# Mutating a minibinder against molybdopterin-guanine dinucleotide biosynthesis protein B

The target is molybdopterin-guanine dinucleotide biosynthesis protein B from Bacillaceae.

Target sequence: MNVWQVVGYKNSGKTTLMEKWVKIASSEGYRVGTIKHHGHGGEPERRYATTDSERHERAGAVCVSVEGGGLLQIHARQSSWSLAQILSFYQLLPLDFVLVEGYKSERYPKVVMVRNEED

Starting binder sequence: EPTIIIRLNDDGTVRIRMPGFDIVVRPREDVRYRVGRVEWDEEDAEEAVAAAVLWGYFAAQRGKRVTLTFEAADDDDDEDRFTFTFTDEDDDDD

Predicted structure:
Amino acid sequence: MNVWQVVGYKNSGKTTLMEKWVKIASSEGYRVGTIKHHGHGGEPERRYATTDSERHERAGAVCVSVEGGGLLQIHARQSSWSLAQILSFYQLLPLDFVLVEGYKSERYPKVVMVRNEED
Amino acid sequence: EPTIIIRLNDDGTVRIRMPGFDIVVRPREDVRYRVGRVEWDEEDAEEAVAAAVLWGYFAAQRGKRVTLTFEAADDDDDEDRFTFTFTDEDDDDD
């Protein structure tokens, strides 16, 4: 499982590059995972539906999941998540690449996006 | 750990710096970029070219000989193709 980061300042083209890269790799038959750091504080925006797993979570379960038709949804809560912990979950999957948007302080191989910057 | 730098310049060029490889490319606005079956429009041409070059780099790191061809899609003129070839260095034992 090869892990690469894409880092850069806001509006440097990170997300667009990742989209293009995932599209090419997937079209060539590679299995690609992605991870993004939500840098705005608070939880990422999620649309809640009334489900049994959401009831379990409200009752105090710290990790809930629902599987159906080959789609697995997991919501896991702890005080913080490290990139290494998230990658440990990804290692259970048959992935060829994992592309990570952000996590600037981590030391995986990086693609650095620069826009409108002088050398 | 390797670091690849992709610079999107105001003049429309893209500089791609990676180990053993440092190029400047000017994407053409009148050309669709195609890698395999993937197409994208000219508005994202800089990121598209960068992604294609990154893909070639990573495929070559796995010992594959990679040729990327960039061509005008749906162009019935005699427009020339743009071709990038990535091979392992010193791959002359074959």

Every structure and outcome here is a computed prediction, not a laboratory measurement.

## Trial 1

Could the binder mutations E1P+P2I+R7T weaken the interaction with the target?

Result: Unlikely; they are predicted to strengthen it, and this variant becomes the working design. Binder Pro1 rests on target Arg107 and Pro109, whereas Glu1 met Tyr108. Binder Ile2 gives up target Pro109 but keeps Trp4 and the backbone hydrogen bond to Lys110, while binder Thr7 still touches target Val114. Isoleucine may suit the tryptophan ring, but no mutation is tested alone.

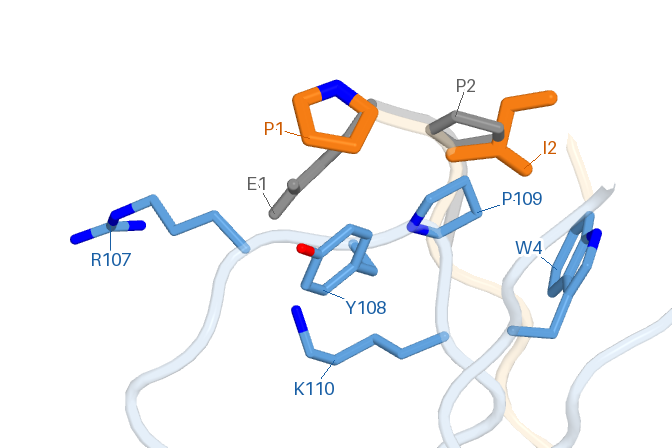
P2I and E1P, with old side chains gray, new ones orange, and target Trp4, Arg107, Tyr108, Pro109 and Lys110 blue. Each close-up shows one of several predicted models, with close polar atoms joined by dashes; the text counts only contacts that most of the models share.

## Trial 2

What is the expected binding outcome of T3D+L8F+Y57A?

Result: Probably diminished binding, so the working design stands. On the binder's first strand, Asp3 gains a hydrogen bond to the target's Lys110 backbone, and Phe8 keeps leucine's contacts. However, binder Ile6 loses target Leu17 and Met113, and Y57A removes a faint contact with target Trp4. Position 8 may fit leucine's shape better than a ring.

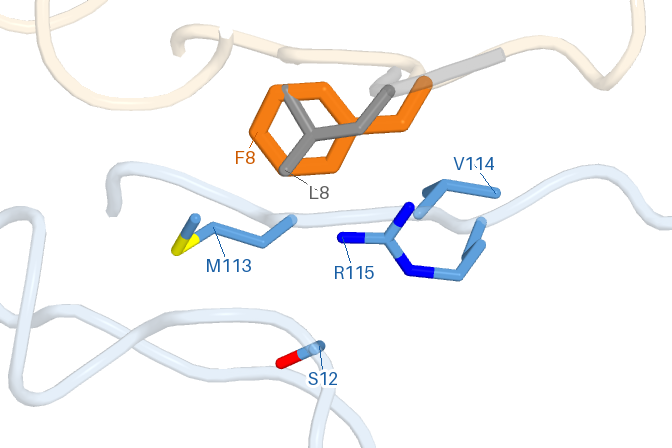
L8F beside target Ser12, Met113, Val114 and Arg115.

## Trial 3

Does I5Q+I6F+F58A compromise recognition of the target?

Result: Yes, severely in the prediction, and the variant is dropped. It has no reliable modelled placement. Previously, binder Ile6 sat against target Leu17, Val111 and Met113, and binder Phe58 against target Trp4, Trp21 and Phe97. Crowding one hydrophobic site while emptying another could explain the loss.

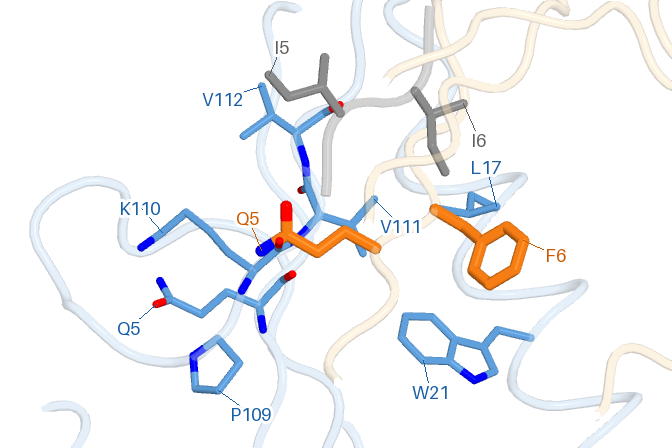
I6F and I5Q laid onto the earlier pose, near target Leu17, Trp21, Val111 and Val112.

## Trial 4

Is I4F+D10E+A51E a gain or a loss for binding?

Result: Seemingly a large predicted loss, and it is discarded. No dependable complex emerges, leaving only the old contacts as clues. Phenylalanine may be too big where binder Ile4 meets target Trp4 and Val111, as may glutamate where binder Ala51 meets target Lys20. D10E also alters a loop touching target Asn116 through Glu118.

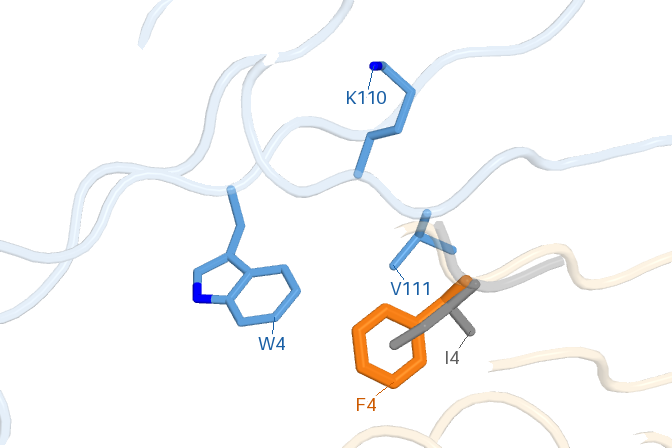
I4F with target Trp4, Lys110 and Val111.

## Trial 5

Could E47D+F58Y+R62Q weaken the interaction?

Result: Yes, it is predicted to, and the working design stays. Along the binder helix, Asp47 loses the salt bridge to target Arg115, and Gln62 no longer lies against target Tyr30 and Phe97. Binder Tyr58 keeps its aromatic neighbours and hydrogen bonds to target Asn2, apparently without compensating.

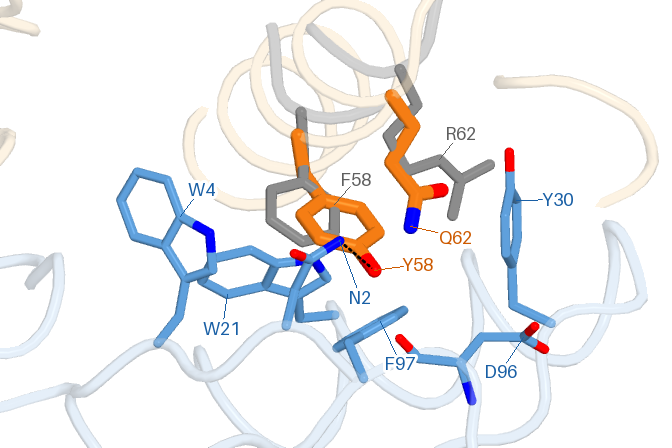
F58Y and R62Q among target Asn2, Trp4, Trp21, Tyr30 and Phe97.

## Trial 6

What binding outcome is expected from D10Y+E47A+K64L?

Result: Binding is expected to diminish, so these mutations are left behind. Binder Tyr10 loses aspartate's hydrogen bonds to target Asn116 and Glu118, and binder Ala47 cannot pair with target Arg115. These polar losses may outweigh the new packing of binder Leu64 against target Tyr30.

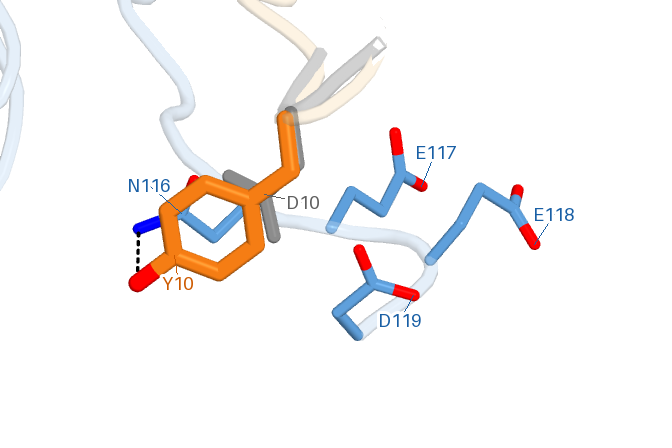
D10Y near target Asn116, Glu117, Glu118 and Asp119.

## Trial 7

Does I4L+L8A+A52G+L54F compromise recognition?

Result: Yes, predicted recognition falls sharply, and the variant is set aside. Its position on the target is uncertain. Binder Ile4 and Leu54 had both touched target Val111, and binder Leu8 had covered target Met113. Reshaping all three may spoil the hydrophobic fit, while glycine may loosen the helix.

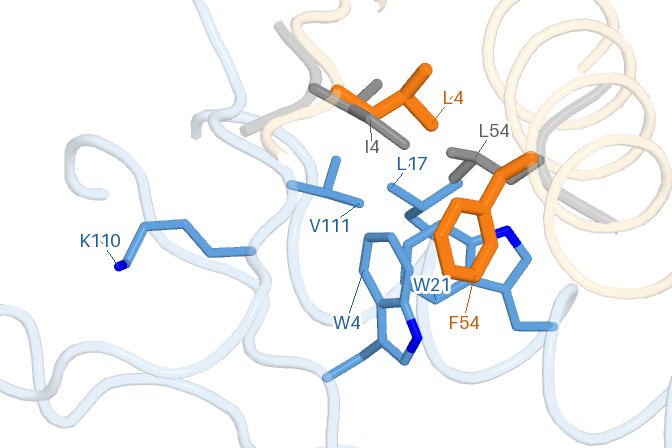
I4L and L54F with target Trp4, Leu17, Trp21 and Val111.

## Trial 8

Would P1V+T3I+N9S+A48Q be a gain or a loss for binding?

Result: Seemingly neither; the prediction is a wash, and the working design remains. Binder Val1 only grazes target Arg107 and Pro109, and binder Ser9 loses the hydrogen bond to target Asn116. Target Lys20 largely trades binder residue 48 for binder Asp44. These contacts appear adaptable.

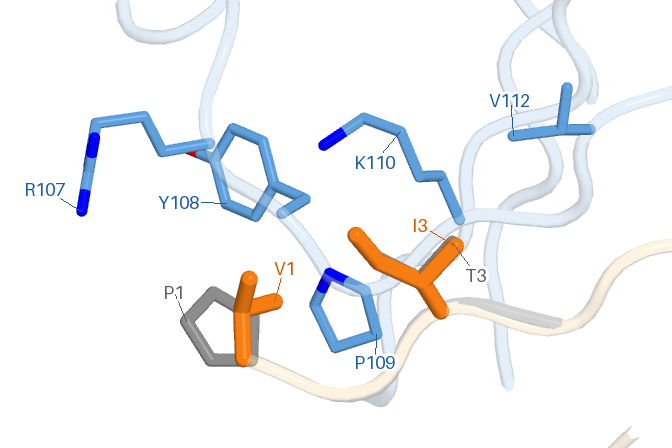
P1V and T3I beside target Arg107, Tyr108, Pro109, Lys110 and Val112.

## Trial 9

Could I5L+L8Y+D44I+Y57W weaken the interaction?

Result: Yes, weakening is predicted, and nothing carries forward. Binder Leu5 and Trp57 settle against target Val112 and Trp4, respectively, and binder Tyr8 retains leucine's partners. Yet binder Ile44 leaves target Thr16, and binder Ile6 loses target Leu17 and Met113. As in trial 2, a ring at position 8 accompanies poorer packing nearby.

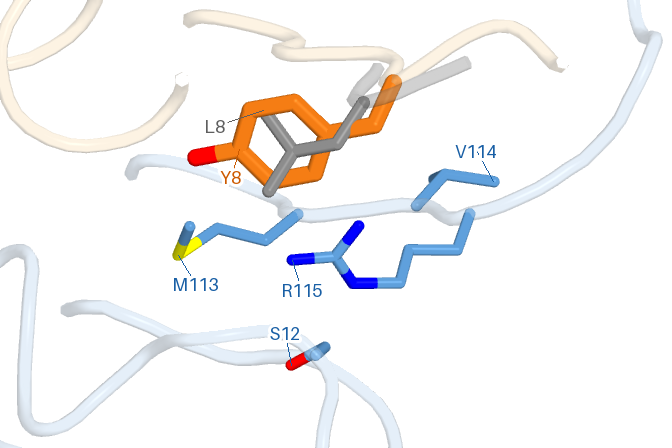
L8Y with target Ser12, Met113, Val114 and Arg115.

## Trial 10

What is the expected binding outcome of T7F+V35I+F58L?

Result: Probably unchanged binding, so the working design is retained. Binder Phe7 adds contact with target Glu117, and binder Ile35 stays on target Ile24. Binder Leu58 keeps target Trp4 and Trp21 while losing Asn2 and Phe97, suggesting that this helix position does not require a ring.

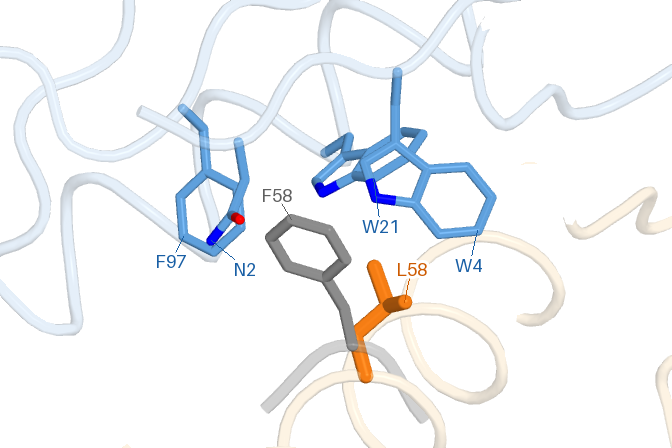
F58L among target Asn2, Trp4, Trp21 and Phe97.

## Trial 11

Does F21Y+W40L+F58V compromise recognition?

Result: No, predicted recognition improves, and this becomes the working design. Binder Val58 still reaches target Trp4, Trp21 and Phe97, and binder Leu40 keeps tryptophan's contact with target Ile24. Binder residue 21 remains off the interface, while binder Glu43 gains a backbone hydrogen bond to target Lys20. Smaller hydrophobic residues seem sufficient at 40 and 58, though credit cannot be divided.

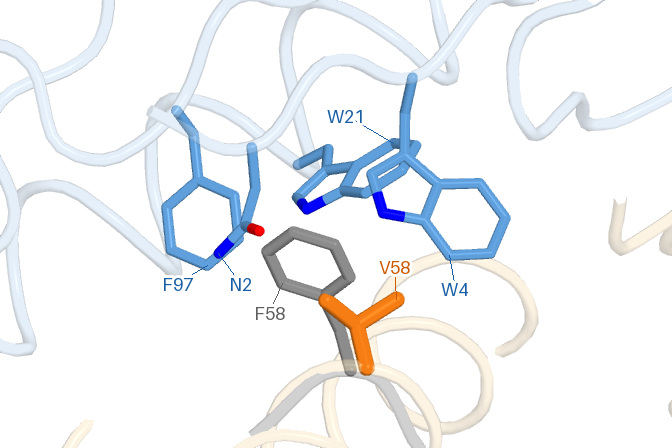
F58V among target Asn2, Trp4, Trp21 and Phe97.

## Trial 12

Is I6E+D10H+A51K+W55N a gain or a loss for binding?

Result: Seemingly a heavy predicted loss, and it is dropped. The variant cannot be placed with confidence. Binder Glu6 would bring charge into a hydrophobic site, and binder Lys51 would face the like-charged target Lys20. Asparagine probably cannot replace binder Trp55 across target Ile24, Ala25, Glu28, Tyr30 and Phe97.

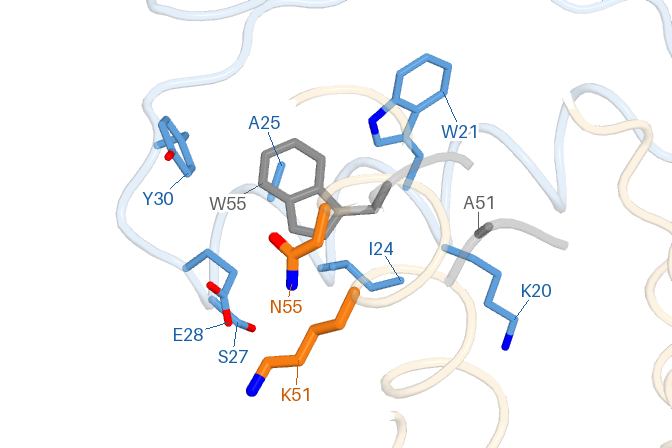
W55N and A51K laid onto the earlier pose, near target Lys20, Trp21, Ile24, Glu28 and Tyr30.

## Trial 13

Could I4V+N9R+A59M+F70A weaken the interaction?

Result: Unlikely; it is predicted to strengthen it, and all four mutations join the working design. Binder Met59 reaches target Tyr30 and Phe97, which alanine did not, and its flexible side chain plausibly suits those rings. Binder Val4 keeps isoleucine's contacts, and Ala70 lies off the interface. The gain comes despite losing binder Asn9's hydrogen bond to target Asn116 and binder Glu47's salt bridge to target Arg115, though its source is not isolated.

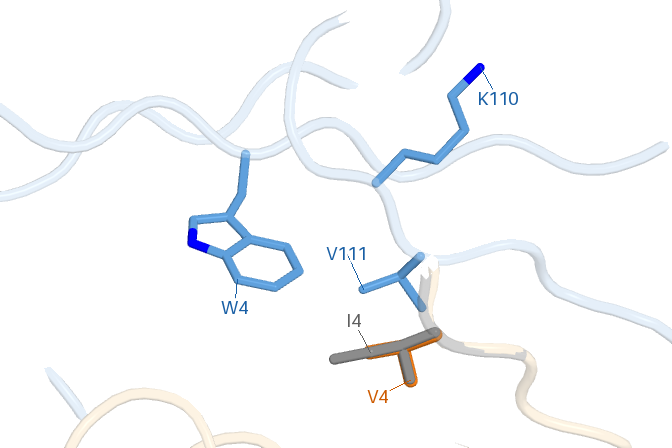
I4V with target Trp4, Lys110 and Val111.

## Trial 14

What binding outcome is expected from P1E+V4I+D44E?

Result: Binding is expected to stay similar, and the mutations are not kept. Binder Glu1 and Glu44 form salt bridges with target Arg107 and Lys20, respectively, while binder Ile4 matches valine's contacts. The charge pairs may add little because water competes for them.

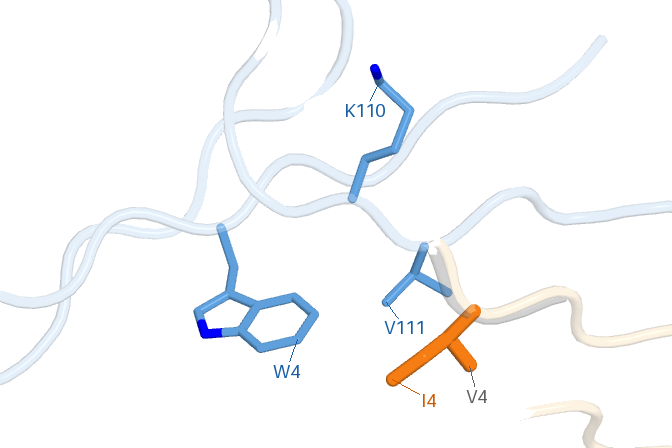
V4I beside target Trp4, Lys110 and Val111.

## Trial 15

Does V4I+L8I+E47G compromise recognition?

Result: Yes, predicted recognition suffers, so the working design stands. Binder Ile8 keeps its backbone hydrogen bonds but loses target Met113, and binder Gly47 loses target Thr16. Binder Ile6 also parts from target Leu17. Since V4I was tolerated in trial 14, altered branching at 8 or glycine in the helix is the likelier cause.

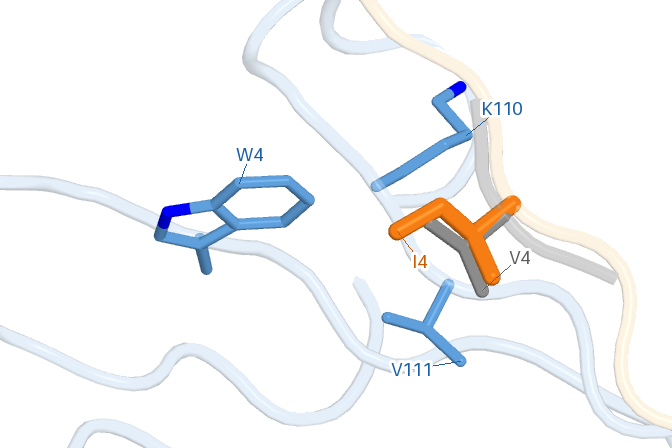
V4I with target Trp4, Lys110 and Val111.

## Trial 16

Would L8Y+R9N+R15A+L40E be a gain or a loss for binding?

Result: Seemingly a predicted loss, and it is not adopted. Binder Tyr8 adds contact with target Arg115, and binder Asn9 regains its hydrogen bond to target Asn116. However, binder Glu40 puts charge against target Ile24, and neighbouring binder Asp41 loses its salt bridge to target Lys20 and its packing on Lys23. The changes in this loop may outweigh the gains.

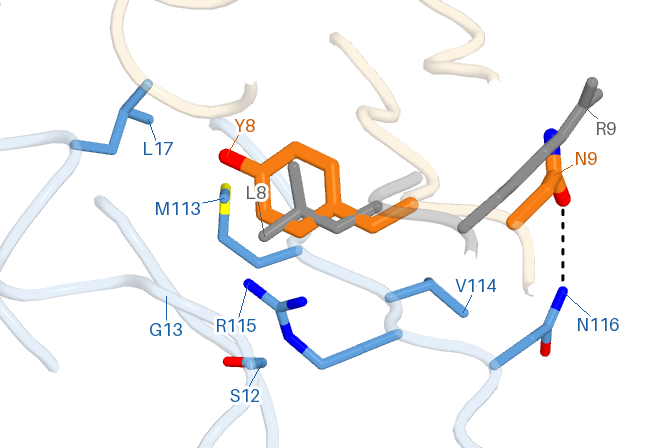
L8Y and R9N near target Met113, Val114, Arg115 and Asn116.

## Trial 17

Could R37D+L68A+T87V weaken the interaction?

Result: Yes, the modelled interaction weakens, and the variant is discarded. Binder Arg37 only brushed target Glu28, and none of the new residues holds a target contact, so direct contacts explain little. Aspartate might repel target Glu28, which binder Val38 now loses, or L68A might unsettle the binder's fold.

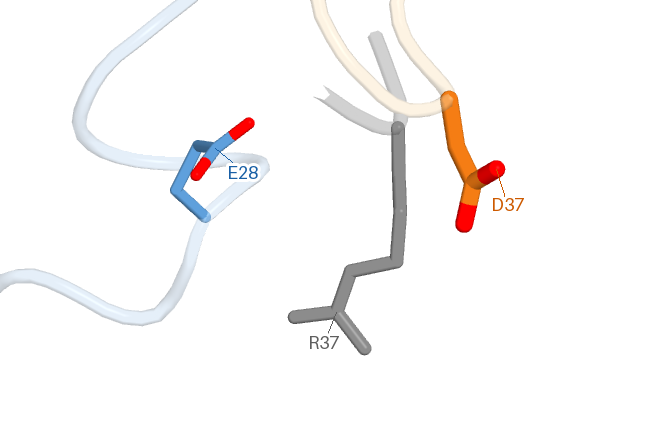
R37D near target Glu28.

## Trial 18

What is the expected binding outcome of D44E+K64R+R81A?

Result: Greatly diminished binding is predicted, and the working design stays. No trustworthy bound arrangement is found. D44E was tolerated in trial 14, pointing toward the other mutations. Binder Lys64 had hydrogen bonded to target Tyr30, while binder Arg81 had no steady partner on the target; the contacts do not explain so large a drop.

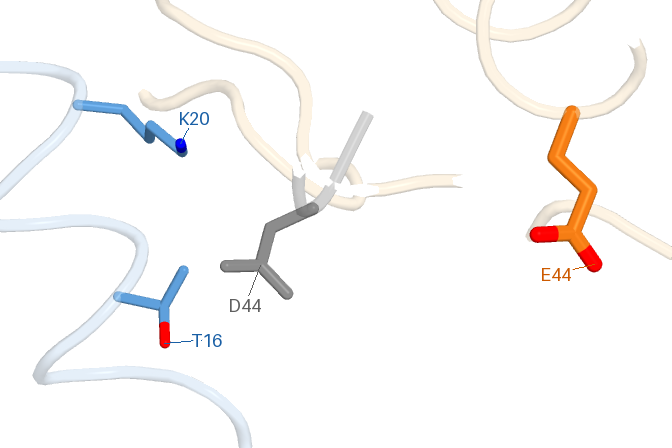
D44E laid onto the earlier pose, beside target Thr16 and Lys20.

## The final design

The best design comes from trial 13 and is predicted to bind far better than the start. It carries E1P+P2I+R7T, F21Y+W40L+F58V and I4V+N9R+A59M+F70A.

Final sequence: PITVIITLRDDGTVRIRMPGYDIVVRPREDVRYRVGRVELDEEDAEEAVAAAVLWGYVMAQRGKRVTLTAEAADDDDDEDRFTFTFTDEDDDDD

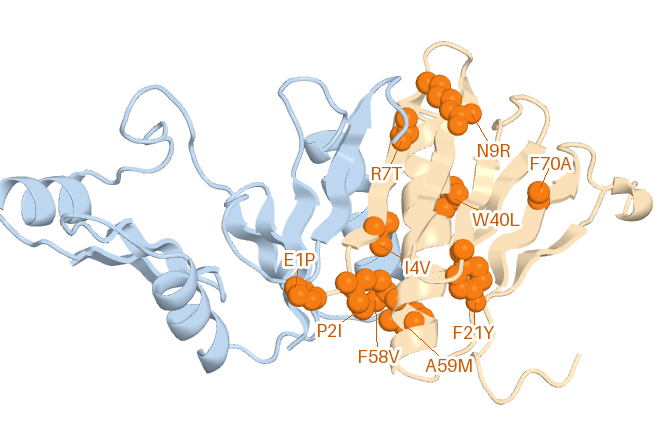
The whole final complex, with the target pale blue, the binder pale orange and side chains that differ from the start as orange spheres.

## What this target wants

The predictions favor a binder strand whose positions 2, 4, 6 and 8 pair with the backbone of target Lys110, Val112, Val114 and Asn116. Aliphatic side chains suit it: isoleucine at 2 and 6, valine or isoleucine at 4, and leucine at 8, where every replacement appears in a poorer variant.

They also favor a hydrophobic helix face over target Trp4, Trp21, Tyr30 and Phe97, built from binder Leu54, Trp55, Val58 and Met59, with small Ala51 against target Lys20. Nonpolar binder residues 35, 38 and 40 cover target Ile24. Around these, binder Asp41 pairs with target Lys20 and Lys23, binder Glu47 touches target Thr16, and binder Lys64 hydrogen bonds to target Tyr30.

Because mutations come in groups, the cautions are inferences. The predictions disfavor rings at binder positions 4, 6 and 8, charge at 6, 40 and 51, shorter side chains at 47 and 55, and glycine in the helix. Added salt bridges do not reliably improve predicted binding, so preserving the hydrophobic fit comes first.